# Fitting an antibody to a bacterial polyketide cyclase

An aspartate in a surface loop, close to an arginine and a glutamate on a neighbouring helix, marks this site on a bacterial polyketide cyclase. The binder is an antibody Fv with a heavy chain (HC) and a light chain (LC), each numbered sequentially. Binder residues carry their chain's name.

Target sequence: MKGGCMAHPGSNSFKHLVEKWAEAYNSHNADAIAELYHDDAVNTQIPYPSPVQGREGIRAVYKKTFQAFPDIRLEVEKLLENGDGAAIEWVFKGTMSGDFAGHPPTGRGFNMRGCEVFQFREGKIISQHGYWDKQTMFSQLGI

Starting design: VH: QVQLQESGPGLVAPSQSLSITCTVSGFSLTDSGVNWVRQPPGKGLEWLGMIRSDGETYYNSALKSRLSISKDNSKSQVFLKMNSLHTDDTARYYCARNNGGVMGYWGQGTTVTVSS VL: DIVLTQSPASLSASVGETVTITCRASGNIDQNLAWYQQKQGKSPQLLVYYADSLKDGVPSRFSGSGSGTQYSLKINSLQPDDFGSYYCQHINFVPTFGGGTKLEIK

Predicted structure:
Amino acid sequence: MKGGCMAHPGSNSFKHLVEKWAEAYNSHNADAIAELYHDDAVNTQIPYPSPVQGREGIRAVYKKTFQAFPDIRLEVEKLLENGDGAAIEWVFKGTMSGDFAGHPPTGRGFNMRGCEVFQFREGKIISQHGYWDKQTMFSQLGI
Amino acid sequence: QVQLQESGPGLVAPSQSLSITCTVSGFSLTDSGVNWVRQPPGKGLEWLGMIRSDGETYYNSALKSRLSISKDNSKSQVFLKMNSLHTDDTARYYCARNNGGVMGYWGQGTTVTVSS
Amino acid sequence: DIVLTQSPASLSASVGETVTITCRASGNIDQNLAWYQQKQGKSPQLLVYYADSLKDGVPSRFSGSGSGTQYSLKINSLQPDDFGSYYCQHINFVPTFGGGTKLEIK
Repeated sequence: MKGGCMAHPGSNSFKHLVEKWAEAYNSHNADAIAELYHDDAVNTQIPYPSPVQGREGIRAVYKKTFQAFPDIRLEVEKLLENGDGAAIEWVFKGTMSGDFAGHPPTGRGFNMRGCEVFQFREGKIISQHGYWDKQTMFSQLGI
Repeated sequence: QVQLQESGPGLVAPSQSLSITCTVSGFSLTDSGVNWVRQPPGKGLEWLGMIRSDGETYYNSALKSRLSISKDNSKSQVFLKMNSLHTDDTARYYCARNNGGVMGYWGQGTTVTVSS
Repeated sequence: DIVLTQSPASLSASVGETVTITCRASGNIDQNLAWYQQKQGKSPQLLVYYADSLKDGVPSRFSGSGSGTQYSLKINSLQPDDFGSYYCQHINFVPTFGGGTKLEIK
């Protein structure tokens, strides 16, 4: 027992990092949420053809998202953690009152479920994958 | 405060190899990658290559056979090596912090002259 | 590789004028474009990234715009400190630079 770890970084620390991410998301603060990522972090949203690379690219995407959906809200429904990461089931809802995905605003809302998988390194997000149904969201938004 | 500083040989003979060191501070090489860019006298910018925080490297396809980029995370140093130098390789060589291809912070550059 | 063509190659303007520099990409780069300023004898400095996002500390008289293959950097009310060379860059794992635009005082 002497010389063993007082805390194992893989299992107990990731829940609070996800909670910080969700809190920053719901504050609509692109700067605060971007600071949770490594400079070399990659955010891959499976419905989109290209990942978003780097903290500044990630910041820019969040900024555009909050402009398009000023009332957007994320709720974490389930959280599982293991190894160097965490997975969540979420519910997202919002109203399209700005430009989004190359479309002018429709004024319609969305409410949908999905999954986000995070990997962390040294207390910051290094990899993120979003799994959700693009057709469901776009049909609800009328785009 | 983010800083990068290049250190190179100054004068090198044709057919020899170039080695330049980029020493960084204010950020960790485990958090951010580093680009290498050169500028021949009176000409534009030419990207040479990049090393990511995880050690993955990318190179200008036209120069790939002559380039090697490596790093030492503990010393905060990135290394550029270029083989088989020509007089056309005379340029100012820069390192720049990488964030998904955006280069927000640059060193002052070091001039390398390739001449017999 | 994406080829970036800047125009004009050189431009003369007076203090107080507004100028626009363009960058044309050989294929769609989907807003993955940065603009850099380089003053004579100095390192390049980032001005704009992702087509229209200003780097912190860059004066608001600089603005970027564009989409697809066509991008612009606009400089309102030129100041003496704005003269130098400007480069566009495709933001990518394997980036490329435009050939540059030299902005000279008239």

All structures and effects described here come from a predictive model, and real binding may differ. Each mutant is built from and compared with the baseline, the best design so far.

## The target's loops

LC F93 rests against target Q53. Can leucine do the same job in LC F93->L?

The substitution is predicted to impair binding. No reliable pose emerges, so a need for the broad aromatic ring is only a guess.

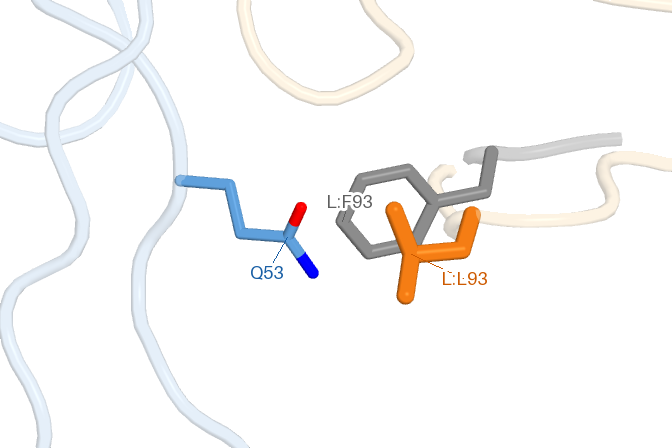
LC F93->L beside target Q53, with the old side chain gray, the new one orange and the target blue. Here and below, any dashes link polar atoms that lie close in one sampled model; the text follows the consensus of the predictions, so the two can differ.

HC S53 lies against target D40 and hydrogen-bonds to both D40 and R121. What does a long, positive side chain do here, in HC S53->R?

This mutant scores below the baseline. Its placement is uncertain, though repulsion from target R121 could contribute.

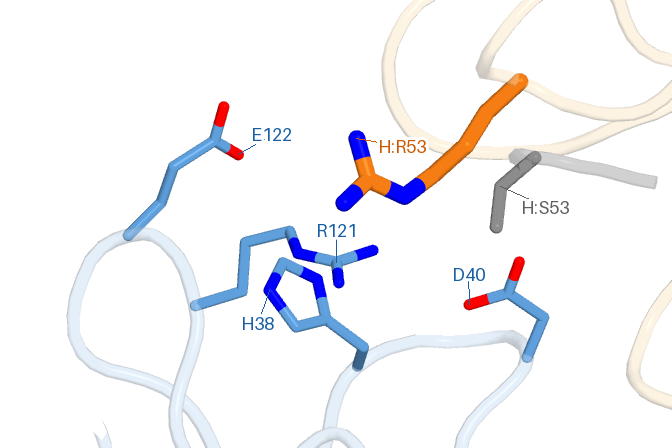
HC S53->R with target H38, D40, R121 and E122.

LC N32 has no lasting contact with the target. Does LC N32->R make a difference?

It is predicted to boost binding greatly and becomes the baseline. The arginine meets target S50 and hydrogen-bonds to its backbone, while LC Y50 gains packing against target V52 and V61. Arginine's length probably spans a gap that asparagine cannot.

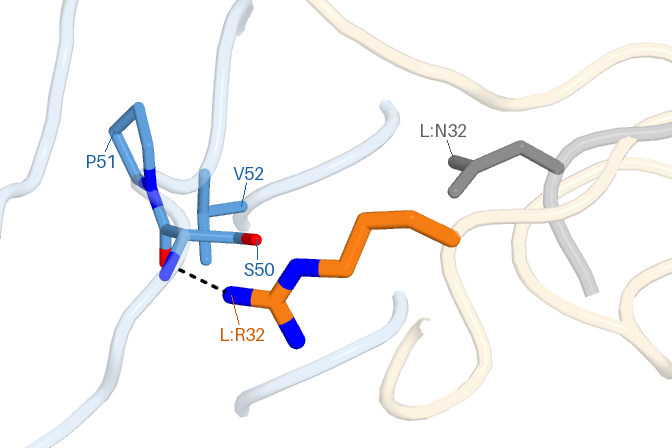
LC N32->R with target S50, P51 and V52.

In this baseline, HC S53 still touches and hydrogen-bonds to target D40. How does HC S53->R fare here?

Again it is predicted to diminish binding. Arginine forms a salt bridge with target D40, but gives up serine's hydrogen bonds and approaches target R121. The nearby positive charge may cancel the benefit.

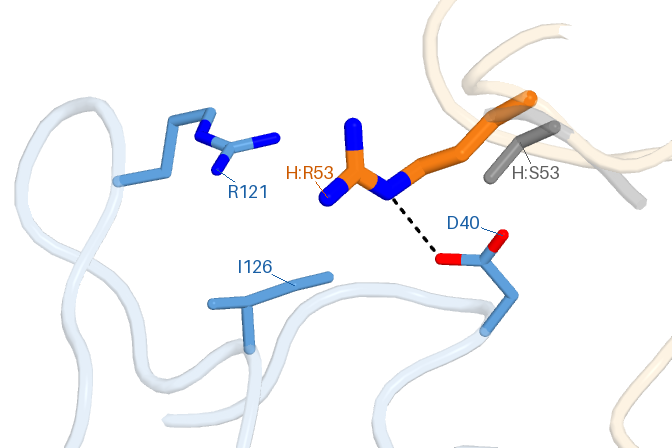
HC S53->R with target D40, R121 and I126.

## The helix and the loop leading into it

HC G100, in CDR-H3, only grazes target Q53 and G54. What follows from HC G100->D?

The mutant scores far below the baseline and cannot be placed with confidence. Glycine may supply a backbone shape or a close fit that aspartate cannot match.

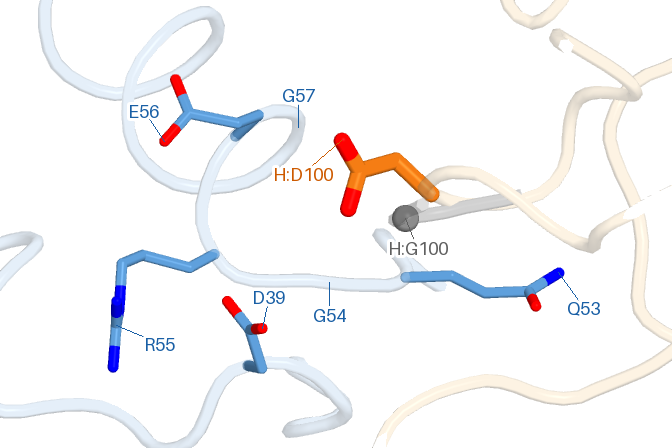
HC G100->D with target D39 and Q53 through G57.

LC Y50 covers target V52, G57, A60 and V61, and its backbone hydrogen-bonds to target K64. What happens when LC Y50->F removes the hydroxyl?

The change is predicted to impair binding. Phenylalanine keeps the contacts with target A60, V61 and K64 but loses V52 and G57, suggesting that the hydroxyl extends or positions the ring's contact surface.

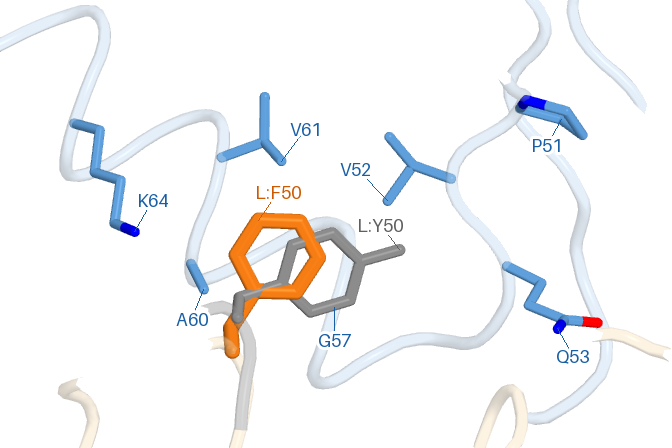
LC Y50->F with target V52, G57, A60, V61 and K64.

LC D52 forms a salt bridge with target K64, and LC S53 brushes target A60. How do LC D52->Q and LC S53->W act together?

The pair scores below the baseline. Tryptophan spreads over target A60, K63, K64 and Q67, but glutamine hardly reaches K64, and LC Y50 loses its contacts with target V52, V61 and K64. These losses may outweigh the added packing, though neither substitution can be blamed alone.

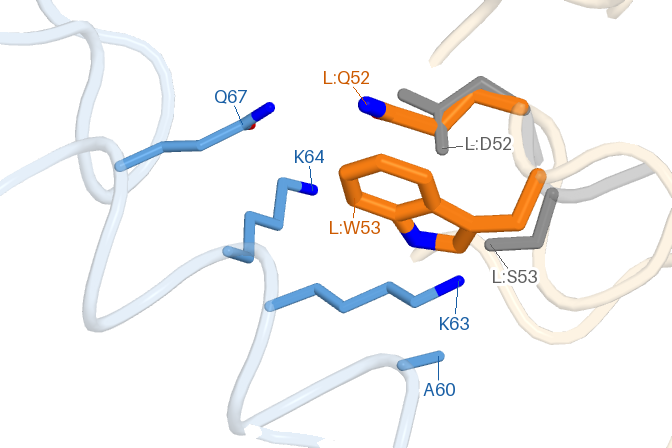
LC D52->Q and LC S53->W with target A60, K63, K64 and Q67.

HC G101 makes only glancing contact with target Q53. Does HC G101->D suit this spot?

It is predicted to diminish binding sharply. Without a dependable pose, contacts offer no explanation, but this loop may need glycine's flexibility here too.

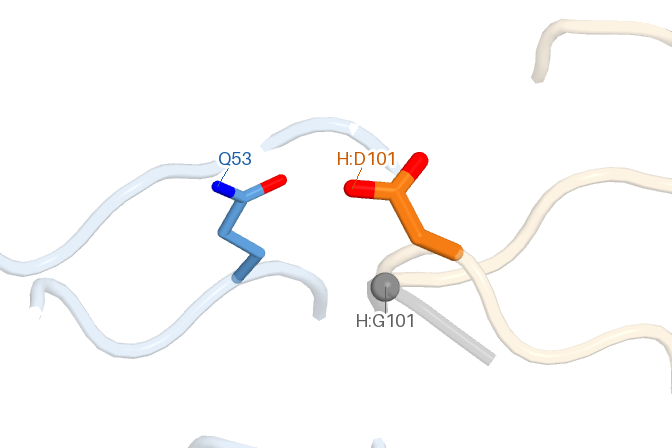
HC G101->D beside target Q53.

LC D52 remains paired with target K64. What if LC D52->L makes it hydrophobic?

This mutant scores below the baseline. Leucine finds no stable contact, although HC R52 gains a salt bridge with target D40. Both replacements for LC D52 remove its charge, which suggests that the pairing with lysine matters.

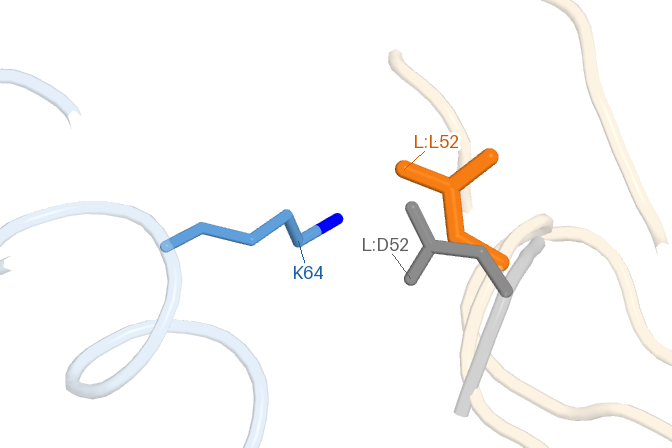
LC D52->L beside target K64.

## Around target D39 and E56

HC N99 initially contacts target D39, G54, R55 and E56, but holds none of them steadily in the current baseline. What does shortening it through HC N99->S do?

The substitution is predicted to improve binding and is carried forward. Serine hydrogen-bonds to target D39 and the backbone of R55 and E56, probably because its small hydroxyl fits closely against the helix. Elsewhere, LC D30 gains a hydrogen bond to target S50, while LC Q31 and LC Y50 lose theirs to target K64.

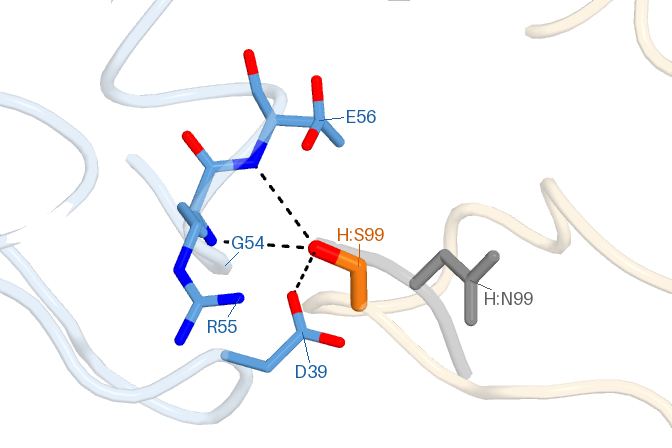
HC N99->S with target D39, G54, R55 and E56.

HC S32 touches and hydrogen-bonds to target D39, while LC S53 skims target A60 and K64. What comes of enlarging both, with HC S32->Y and LC S53->I?

Together they score far above the baseline, and both are kept. Tyrosine lies against target D39 and R55 and hydrogen-bonds to R55, while isoleucine nestles against target A60, K63 and K64. HC T30 and HC D31 lose some hydrogen bonds. Fuller packing plausibly explains the gain, but each substitution's share is unknown.

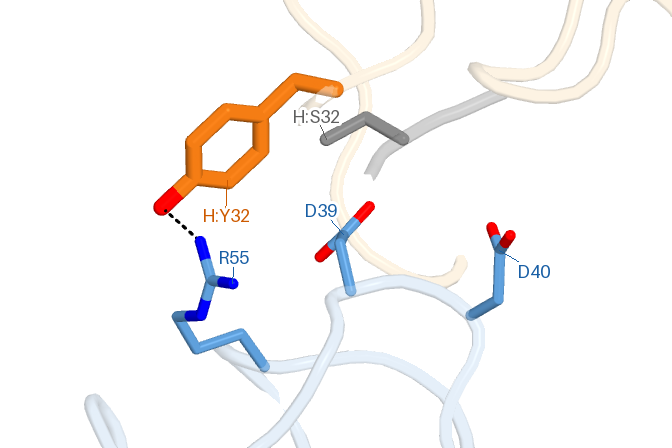
HC S32->Y with target D39, D40 and R55.

LC Y49, a framework residue, sits against target E56 and A60. How does the larger ring of LC Y49->W compare?

It is predicted to impair binding severely. Tryptophan keeps those contacts and adds target G57, but the binder shifts and HC Y32 loses its hold on target R55. The extra bulk may push the interface out of register.

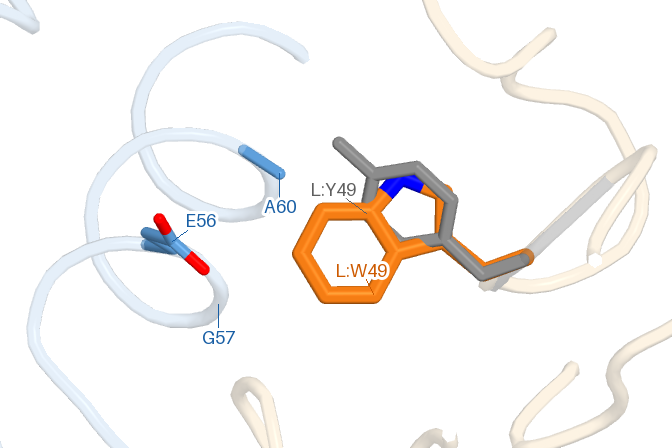
LC Y49->W with target E56, G57 and A60, the old binder overlaid on the new pose.

Against the same target E56 and A60, what about a slimmer, polar side chain, LC Y49->Q?

The mutant scores below the baseline. Glutamine keeps only target A60. HC R97 gains a salt bridge with target E56, but HC V102 loses its packing there and HC S53 loses its hydrogen bond to target D40. Tyrosine seems to fill this space without crowding it.

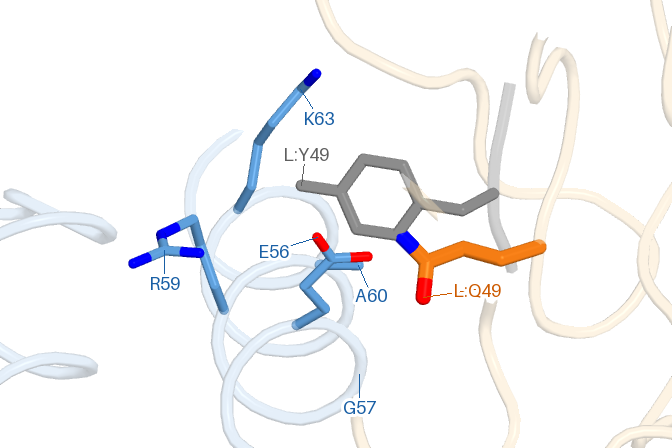
LC Y49->Q with target E56, G57, R59, A60 and K63.

HC Y32 contacts target D39 and R55. HC S99 hydrogen-bonds to target D39 and the backbone of R55 and E56, and also leans on E56. How do HC Y32->R and HC S99->N fare together?

They are predicted to diminish binding. In a shifted pose, arginine forms salt bridges with target D39 and E56 but sits near positive R55, while asparagine scarcely meets E56. Repulsion, the loss of serine's hydrogen bonds, or both could be responsible.

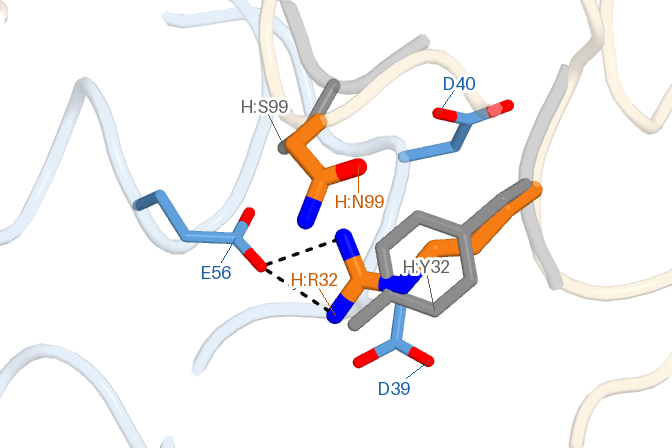
HC Y32->R and HC S99->N with target D39, D40 and E56, the old binder overlaid on the new pose.

In the baseline, HC S99 still links target D39, R55 and E56. What happens without its hydroxyl, in HC S99->A?

This mutant scores far below the baseline. Alanine still touches target E56, but the hydrogen bonds vanish, and LC I53 and LC D56 lose contact with target K63. Small size alone appears insufficient here.

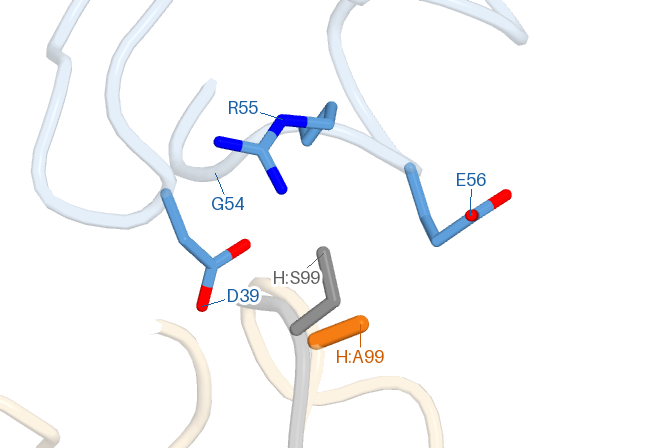
HC S99->A with target D39, G54, R55 and E56.

## The whole interface

The best design combines HC S32->Y, HC N99->S, LC N32->R and LC S53->I. It scores far above the starting design, and its interface is predicted with confidence.

Final design: VH: QVQLQESGPGLVAPSQSLSITCTVSGFSLTDYGVNWVRQPPGKGLEWLGMIRSDGETYYNSALKSRLSISKDNSKSQVFLKMNSLHTDDTARYYCARNSGGVMGYWGQGTTVTVSS VL: DIVLTQSPASLSASVGETVTITCRASGNIDQRLAWYQQKQGKSPQLLVYYADILKDGVPSRFSGSGSGTQYSLKINSLQPDDFGSYYCQHINFVPTFGGGTKLEIK

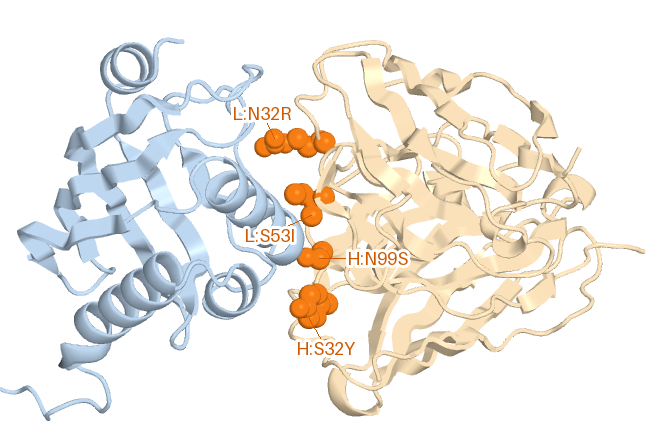
The final complex, with the target pale blue, the binder pale orange and the changed side chains as orange spheres.

Around target D39, R55 and E56, the predictions favor a small hydroxyl at HC 99, with tyrosine at HC 32. At the target's loops, they favor serine at HC 53 beside target D40, phenylalanine at LC 93 against target Q53, and a long hydrogen-bond donor at LC 32 reaching the backbone of target S50 and P51.

Along the helix, they favor tyrosines at LC 49 and LC 50, a negative charge at LC 52 facing target K64, and hydrophobic isoleucine at LC 53, whose benefit is seen only together with HC Y32.

They disfavor aspartate in place of HC G100 or HC G101, arginine at HC 53 near target R121, and bulkier side chains that add local contact at the cost of established interactions nearby.